The target was methylmalonyl-CoA/ethylmalonyl-CoA epimerase from Actinomycetes: MLKRIHHVAFAEESGAAVVRRLQEVFGLEVESEEAAPGFVERMLPVGDCWLQALEATDDGVVRRSIATRGPGLHHVAFEVEDLPAVLDRMARHGVELIDREPRIGGGGHRIAFAHPRSFGGVLVELVETSSETDR

The starting design was a 74-residue minibinder: QSIEDQILNLTRELLKSGNVSEKQRKSIELMYEVVSKYKEKKENGESKETEEQRDLDQLWLEMMLIRLQKIKRQ

Modelled complex:
């Protein structure tokens, strides 16, 4: 029911040292860079997956995440074809869902989050896509 | 101006006069609907979220804003 990892997100302090290191060591490219009031998002493709780098540039949700949960891994997103069915199965297995019903993500896909308590402290996102080319 | 209002204003702008594809139009319409309901719930005090949930909601809204701004620039 999980198709693949859609993206892995990490948070880092101002200066984007981790992104620069990934580029220097592994030759990763930044496919897109978008600024929000308190952070910059960079998407780095790795095979058929993305690294989503979140650089805290001012006070905001990313800096708060760093302050409370540390820098590094922020969440893992899995790609699914039938989000309502996956959510129903997760609920039947006692997963603590943040989103019992899908919401719409920034890419226009249906998404949902599960609370990290159910996955050993890992915040899990589910991203619904309709085909192999719908990313 | 709240981030919800920024999103709602930008979606209205793009739907009225934006050069958007049919797929983009459908996504923008859905974003407007979802954010409108989110804002209404928040203003009515119907949400008893944790600080963690509020931060996740804020990140979600900021990601929407980024994507809408990208559409405007195309």
């Amino acid at each position: 029911m999980l198709k693949r990892i859609h993206h892995v997100a990490f948070a880092e302090e101002s200066g984007a040292a981790v992104v620069r290191r990934l580029q220097e060591v592994f030759g990763l490219e930044v496919e897109s860079e978008e600024a929000a009031p308190g952070f910059v998002e960079r998407m780095l493709p790795v095979g058929d997956c993305w690294l989503q780098a979140l650089e805290a540039t001012d006070d905001g949700v990313v800096r708060r995440s760093i302050a409370t949960r540390g820098p590094g891994l922020h969440h893992v997103a899995f790609e699914v074809e039938d989000l309502p069915a996956v959510l129903d199965r997760m609920a039947r297995h006692g997963v603590e869902l943040i989103d019992r019903e899908p919401r719409i993500g920034g890419g226009g896909h249906r998404i949902a989050f599960a609370h990290p308590r159910s996955f050993g402290g890992v915040l899990v996102e589910l991203v619904e896509t309709s085909s192999e080319t719908d990313r | 101006q709240s981030i919800e209002d920024q999103i709602l204003n930008l979606t209205r702008e793009l739907l009225k006069s934006g050069n958007v594809s049919e797929k983009q139009r459908k996504s923008i319409e859905l974003m407007y609907e979802v954010v409108s309901k989110y804002k209404e719930k928040k203003e009515n005090g119907e949400s008893k979220e944790t600080e963690e949930q509020r931060d996740l909601d804020q990140l979600w809204l900021e990601m929407m804003l980024i994507r809408l701004q990208k559409i405007k620039r195309q």

The binder's third helix lay across a site with hydrophobic patches at target Phe39, Val61, Ile98 and Phe113, and charges at target Glu34, Glu41, Arg64 and Arg103. Its second helix reached target Ile104.

All structures here were predicted, and each outcome came from comparing computed interface scores rather than from measurement. Every candidate was built on the baseline, the best design up to that point.

## Candidate 1: Leu30, Glu52 and Glu62

Binder Leu30, which packed against target Ile104, went to Asn. Glu52, grazing target His115, went to Asp, and Glu62, resting on target Phe39, went to Gly. The candidate ranked higher and became the baseline.

Asn30 made no lasting contact, Asp52 formed a salt bridge with target Arg69, and Gly62 only brushed target Ala36 and Phe39. Binder Ile3, Ile66 and Arg67 gained packing. Removing a carboxylate from a hydrophobic patch may have let the helix settle, though no edit was tested alone.

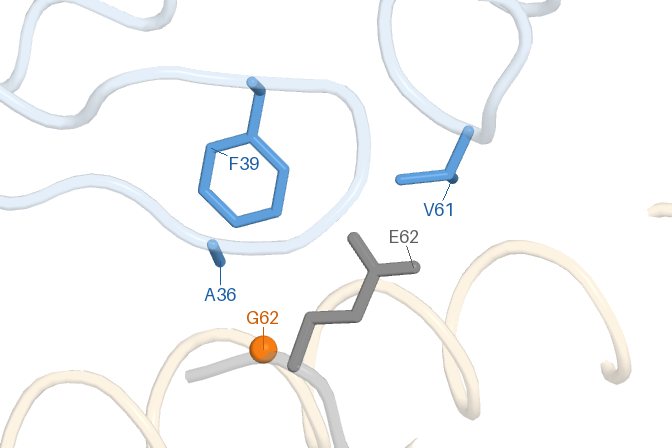
Glu62 to Gly near target Ala36, Phe39 and Val61, with the old side chain gray, the new residue orange and the target's residues blue. Dashes in these pictures mark polar contacts in a single prediction; a bond that most other predictions lack is treated as absent in the text.

## Candidate 2: Gln58

The single edit was Gln58 to Glu, at a third-helix position that had only grazed target Val61. It was predicted to stabilize the complex and was carried forward.

Glu58 packed against target Val61, hydrogen-bonded to its backbone and formed a salt bridge with target Arg64. Binder Asp52 also gained a hydrogen bond to target His115. Glu is about the size of Gln, so the benefit probably came from placing a negative charge beside the arginine.

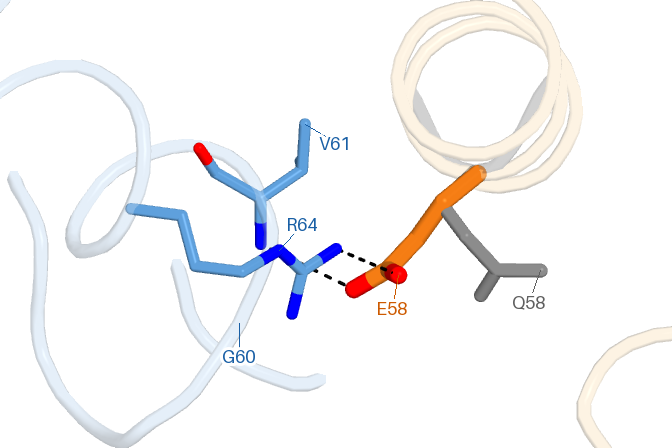
Gln58 to Glu beside target Gly60, Val61 and Arg64.

## Candidate 3: Asp55

Binder Asp55, which touched target Val61 and paired with Arg64, went to Glu. This candidate underperformed in silico and was dropped.

Glu55 still touched Val61 but paired with target Arg69 instead, and binder Glu58 lost its backbone hydrogen bond. The charge was unchanged, so one extra methylene apparently upset the local geometry.

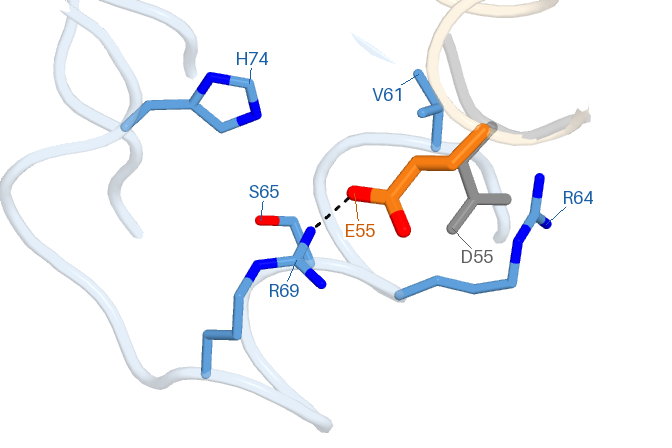
Asp55 to Glu among target Val61, Arg64, Ser65, Arg69 and His74.

## Candidate 4: Lys23, Met31 and Asp57

Binder Lys23 went to Leu, Met31 to Ala and Asp57 to Thr. Lys23 and Asp57 had formed salt bridges with target Asp134 and Arg103, respectively, while Met31 skimmed the glycine-rich stretch after target Ile104. The result ranked lower, and the baseline stood.

Leu23 had no stable partner, Ala31 just reached target Gly106, and Thr57 hydrogen-bonded to Arg103. Giving up two charge pairs plausibly outweighed small gains elsewhere.

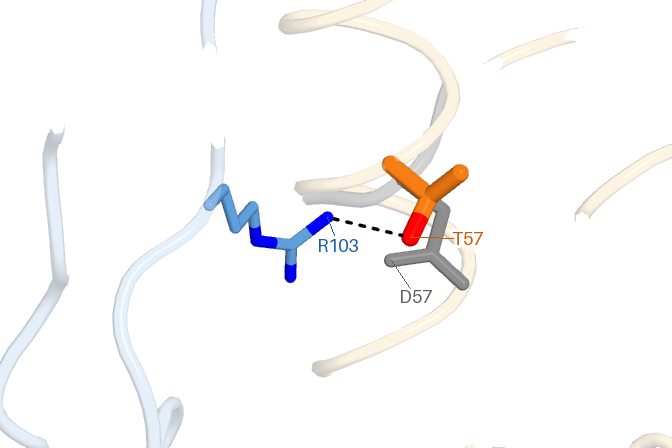
Asp57 to Thr next to target Arg103.

## Candidate 5: Gly62, Gln69 and Arg73

Along the third helix, Gly62 went to Leu, Gln69 to Glu and Arg73 to Met. Gly62 had lightly touched target Ala36 and Phe39, Gln69 had hydrogen-bonded to the backbone of target Ala35, and Arg73 had paired with target Glu34. The set was predicted to be strongly deleterious and was discarded.

Glu69 and Met73 lost steady contact. Leu62 packed on target Pro37 and Phe39, but binder Ile3, Asp52 and Glu58 each lost an interaction, suggesting that the added bulk displaced the binder.

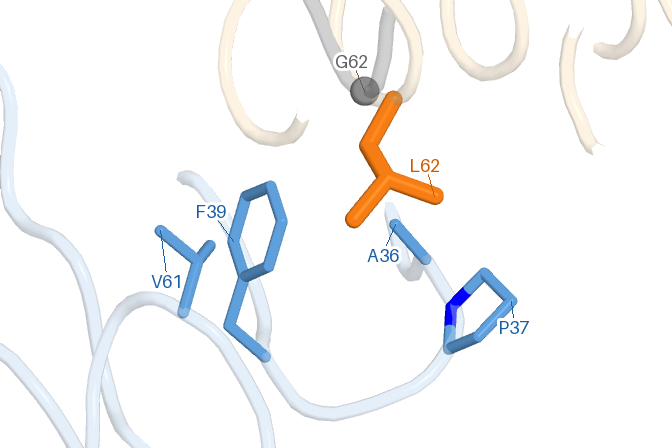
Gly62 to Leu near target Ala36, Pro37, Phe39 and Val61.

## Candidate 6: Leu59, Met63 and Ile66

The edits were Leu59 to Ile, Met63 to Tyr and Ile66 to Glu. All three original residues packed against target Phe39, with Ile66 also covering target Glu34 through Ala36. The candidate was inferior by the score and was not kept.

The binder adopted a different pose, with Ile59 and Tyr63 against target His115 and Pro116, and Glu66 paired with target Arg117. Reshaping this hydrophobic row and adding a charge probably spoiled its fit around Phe39.

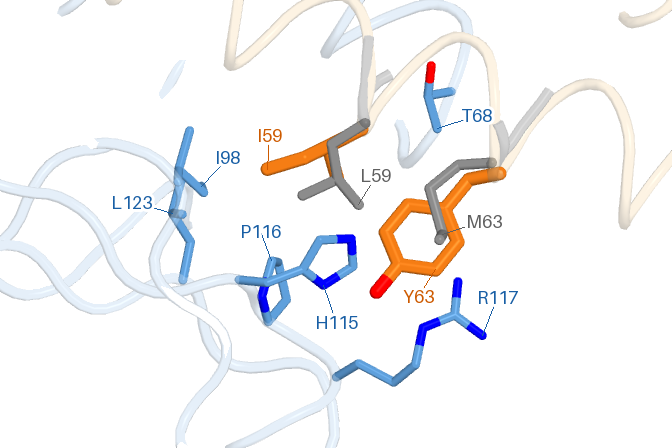
Met63 to Tyr and Leu59 to Ile near target Ile98, His115 and Pro116, with the old binder laid onto the new pose.

## Candidate 7: Asp57, Glu58 and Leu59

Binder Asp57 went to Asn, Glu58 to Asp and Leu59 to Arg. The two acids had paired with target Arg103 and Arg64, respectively, and Leu59 had rested on target Phe39 and Val61. The candidate ranked far lower and was rejected.

No reliable pose emerged, so there were no contacts to interpret. Neutralizing one acid, shortening another and putting a charge in a hydrophobic patch could each have contributed.

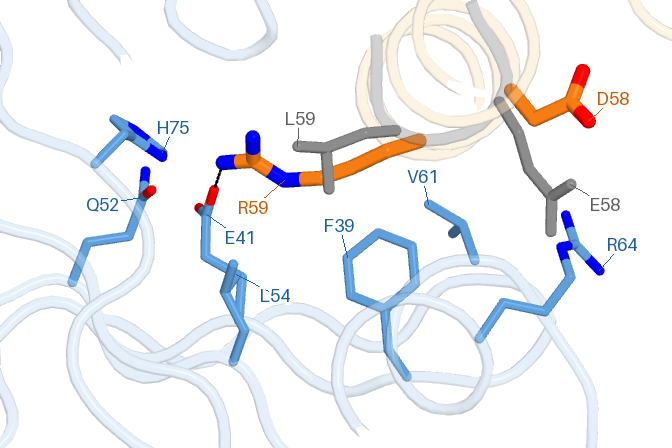
Leu59 to Arg and Glu58 to Asp, shown with target Phe39, Val61 and Arg64.

## Candidate 8: Gln6, Ser27 and Met31

In the first two helices, Gln6 went to Arg, Ser27 to Asn and Met31 to Ile. Gln6 had grazed target Pro37, and the other two had skimmed the target stretch from Ile104 to Gly108. This combination outperformed the baseline in silico and replaced it.

Contacts stayed faint: Arg6 near target Pro37, Asn27 along target Gly106 to Gly108, and Ile31 at Gly106. They did not explain the gain.

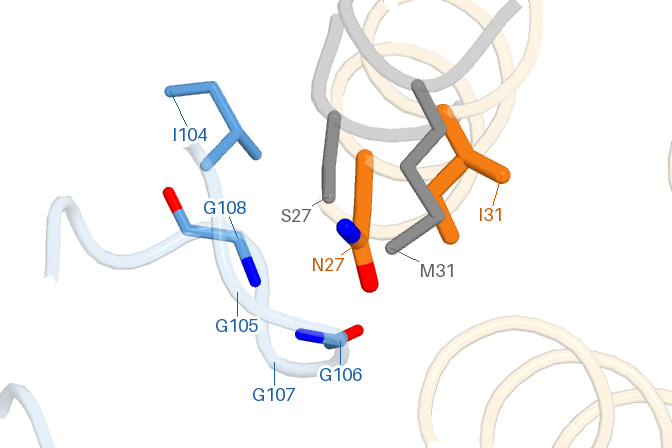
Ser27 to Asn and Met31 to Ile beside target Ile104 through Gly108.

## Candidate 9: Asp57, Gly62 and Lys70

Binder Asp57, the partner of target Arg103, went to Glu, and Gly62, close to target Phe39, went to Val. Lys70, which touched target Glu34, hydrogen-bonded to Ser32 and paired with Glu41, went to Ile. The edits were predicted to destabilize the complex severely, and none was retained.

The binder could not be placed with confidence. Crowding at position 62 and the loss of lysine's charge were plausible causes, as was the longer acid at 57.

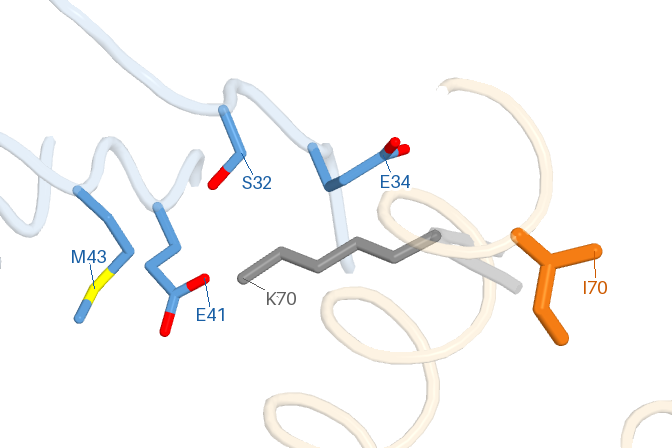
Lys70 to Ile near target Ser32, Glu34, Glu41 and Met43, with the variant laid onto the earlier design's pose.

## Candidate 10: Lys23, Asp57 and Gly62

Here Lys23 went to Thr, Asp57 to Ser and Gly62 to Gln. Lys23 had by now only grazed target Asp134, Asp57 had paired with target Arg103, and Gly62 had brushed target Ala36 and Phe39. The candidate underperformed by a wide margin, leaving the baseline in place.

Thr23 and Ser57 held no steady contacts. Gln62 packed on target Pro37 and Phe39, while binder Ile3, Asp52 and Glu58 lost the same interactions as with Leu62. That repetition suggested there was little room at 62, though the missing salt bridge may also have mattered.

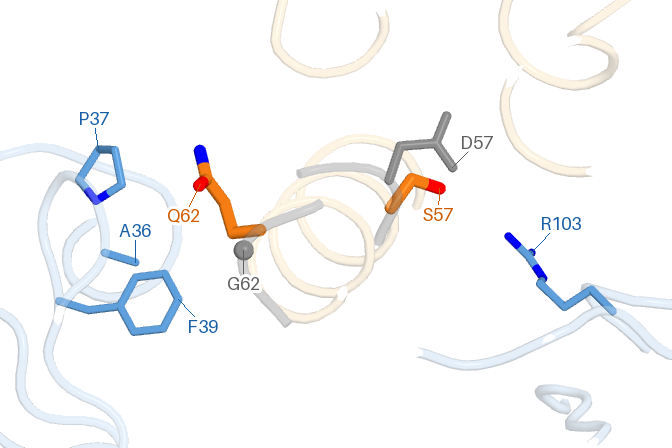
Gly62 to Gln and Asp57 to Ser, with target Ala36, Pro37, Phe39 and Arg103.

## Candidate 11: Leu59, Trp60 and Gln69

Binder Leu59, on target Phe39 and Val61, went to Phe. Trp60, which lay against target Arg103 and hydrogen-bonded to the Ile104 backbone, went to Gln. Gln69, hydrogen-bonded to target Glu34 and Ala35, went to Arg. Together they were predicted to be neutral, so the baseline stayed.

Phe59 additionally reached target Leu54 and His75, Gln60 bonded to the backbone of target Gly106 and touched Ile111, and Arg69 kept the Ala35 bond. Gains and losses may have cancelled.

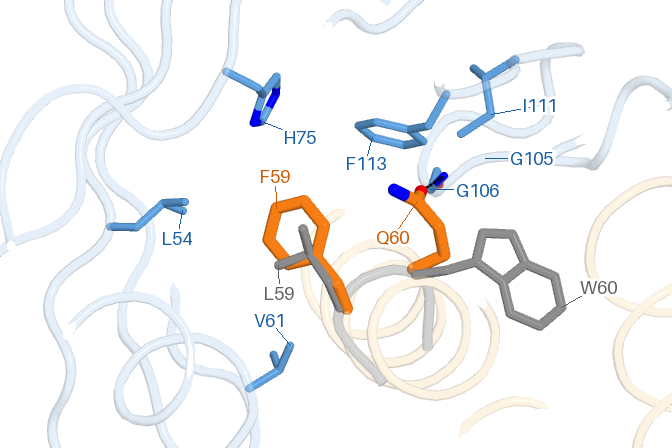
Leu59 to Phe and Trp60 to Gln among target Leu54, Val61, His75, Gly106 and Ile111.

## Candidate 12: Leu56, Leu65 and Lys70

The third helix received Leu56 to Phe, Leu65 to Gly and Lys70 to Glu. Leu56 had packed on target Ile98 and Phe113, Leu65 had brushed target Ala36 and Pro37, and Lys70 had paired with target Glu41. Far inferior by the score, this candidate was set aside.

Phe56 added contacts with target Asp99 and Arg103, but Gly65 lost touch and Glu70 sat close to the like-charged Glu41. Repulsion was a likely cost, and another glycine may have loosened the helix.

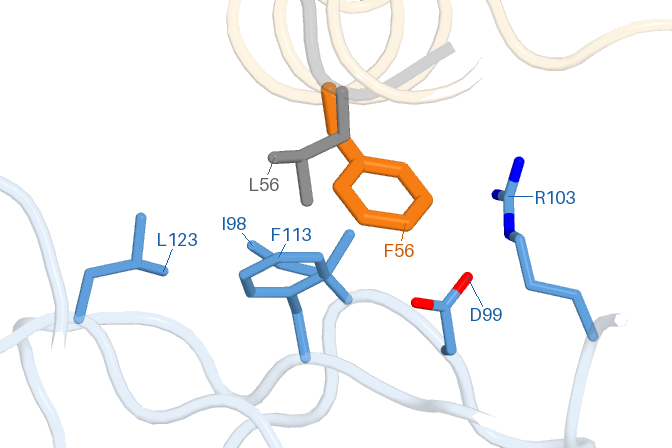
Leu56 to Phe among target Ile98, Asp99, Arg103, Phe113 and Leu123.

## Candidate 13: Ile3, Lys23 and Leu65

Binder Ile3, against target Pro37, went to Met. Lys23, faintly touching target Asp134, went to Arg, and Leu65, grazing target Ala36 and Pro37, went to Val. The candidate ranked lower and went no further.

Met3 kept its contact, Arg23 formed a salt bridge with Asp134, and Val65 packed more closely. However, binder Gln69 lost both hydrogen bonds, as it had alongside Gly65, which may have outweighed those gains.

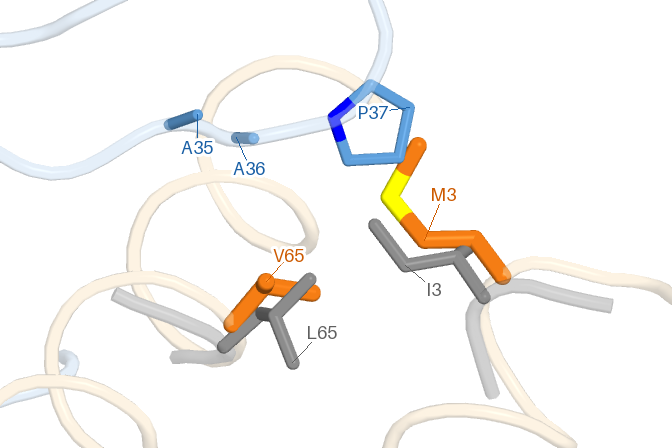
Leu65 to Val and Ile3 to Met near target Ala35, Ala36 and Pro37.

## Candidate 14: Leu56, Asp57 and Arg67

Binder Leu56 went to Thr, Asp57 to Trp and Arg67 to Met. Their respective target partners had been Ile98 and Phe113, Arg103, and Gly106 and Gly107. These edits were predicted to destabilize the complex and were dropped.

Thr56 kept its partners and added target Leu123, Trp57 lay against Arg103 without a charge pair, and Met67 only skimmed the glycines. Binder Ile66 also slipped off target Phe39 and Glu41. The lost salt bridge and central packing probably both counted.

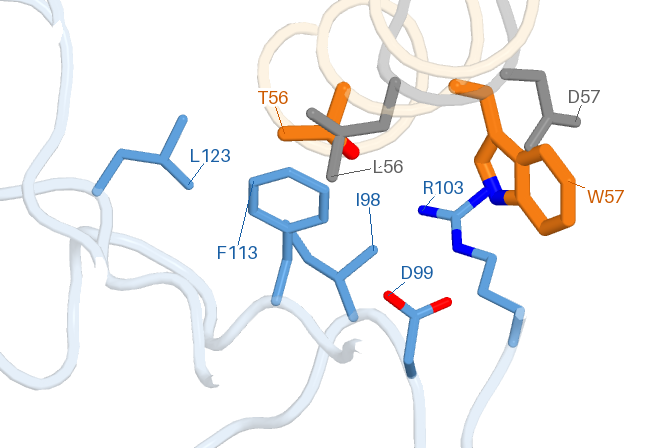
Leu56 to Thr and Asp57 to Trp near target Ile98, Arg103, Phe113 and Leu123.

## Candidate 15: Met63

Binder Met63, packed against target Phe39 and Glu41, went to Gln. On its own, this edit was predicted to be deleterious, so Met stayed.

Gln63 hydrogen-bonded to Glu41 but gave up the Phe39 packing, and binder Lys70 lost its salt bridge to Glu41. A polar amide was apparently a poor substitute for a flexible hydrophobic chain against the ring.

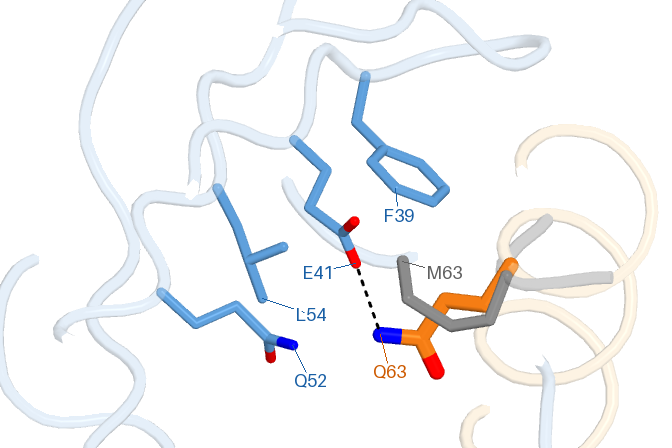
Met63 to Gln beside target Phe39, Glu41, Gln52 and Leu54.

## Candidate 16: Leu65, Ile66 and Arg67

Binder Leu65 went to Phe, Ile66 to Val and Arg67 to Leu. Leu65 had brushed target Ala36 and Pro37, Ile66 had spanned target Glu34 through Ala36 plus Phe39 and Glu41, and Arg67 had lain on target Gly106 and Gly107. The baseline proved superior by the score and was retained.

Phe65 packed on target Ala35 through Pro37, and Leu67 kept the glycine contacts, but Val66 reached only the two glutamates. Reduced coverage at 66 and another loss of binder Gln69's hydrogen bonds were likely costs.

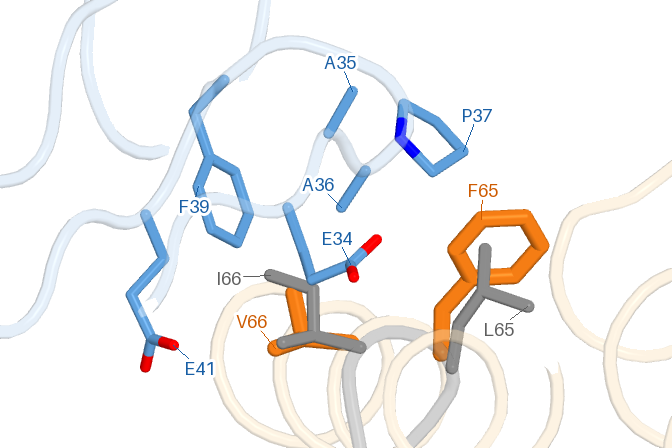
Ile66 to Val and Leu65 to Phe along target Glu34 through Pro37, Phe39 and Glu41.

## Candidate 17: Gln53, Glu58 and Arg67

Binder Gln53, loosely touching target Ile98, Asp99 and Arg103, went to Arg. Glu58, engaged with target Val61 and Arg64, went to Met, and Arg67, on target Gly106 and Gly107, went to Trp. The candidate underperformed in silico and was not adopted.

Arg53 bonded to the Ile98 backbone and paired with Asp99, but approached the positive Arg103. Trp67 kept the glycine contacts, while Met58 merely grazed Val61. Losing the acid that had helped in candidate 2 probably contributed.

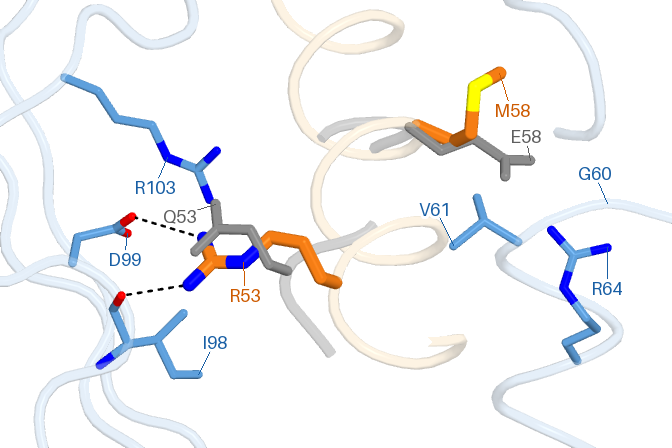
Gln53 to Arg and Glu58 to Met, with target Val61, Arg64, Ile98, Asp99 and Arg103.

## The resulting design

The best design overall was candidate 8: QSIEDRILNLTRELLKSGNVSEKQRKNIENIYEVVSKYKEKKENGESKETEDQRDLDELWLGMMLIRLQKIKRQ

It carried Gln6 to Arg, Ser27 to Asn, Leu30 to Asn, Met31 to Ile, Glu52 to Asp, Gln58 to Glu and Glu62 to Gly. It ranked far higher than the start, with a confidently predicted interface.

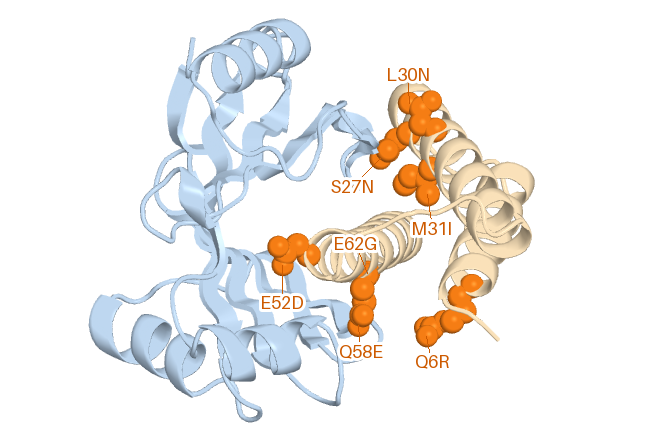
The whole final complex, with the target pale blue, the binder pale orange and side chains that differ from the start as orange spheres.

## What this target wants

The predictions favored a hydrophobic row on the binder's third helix: Leu59, Met63 and Ile66 around target Phe39, with Leu56 on target Ile98 and Phe113. Binder Val34 and Met64 covered target Ile104. Phe59 and Gln60 were tolerated within one combination.

Around that core, the predictions favored complementary charges of the right length. Binder Asp55 and Glu58 met target Arg64, and Asp57 met target Arg103. At the helix's far end, Lys70 and Arg73 paired with target Glu41 and Glu34, while Gln69 supplied hydrogen bonds. Position 62 did best as Gly.

The changes to avoid, by these predictions, were a longer acid at 55, polar or charged residues in the hydrophobic row, bulk at 62, an acid at 70, and replacing Asp57 or Leu65. Only Gln58 to Glu, Asp55 to Glu and Met63 to Gln were tested alone, so the other preferences rested on grouped edits and modelled contacts.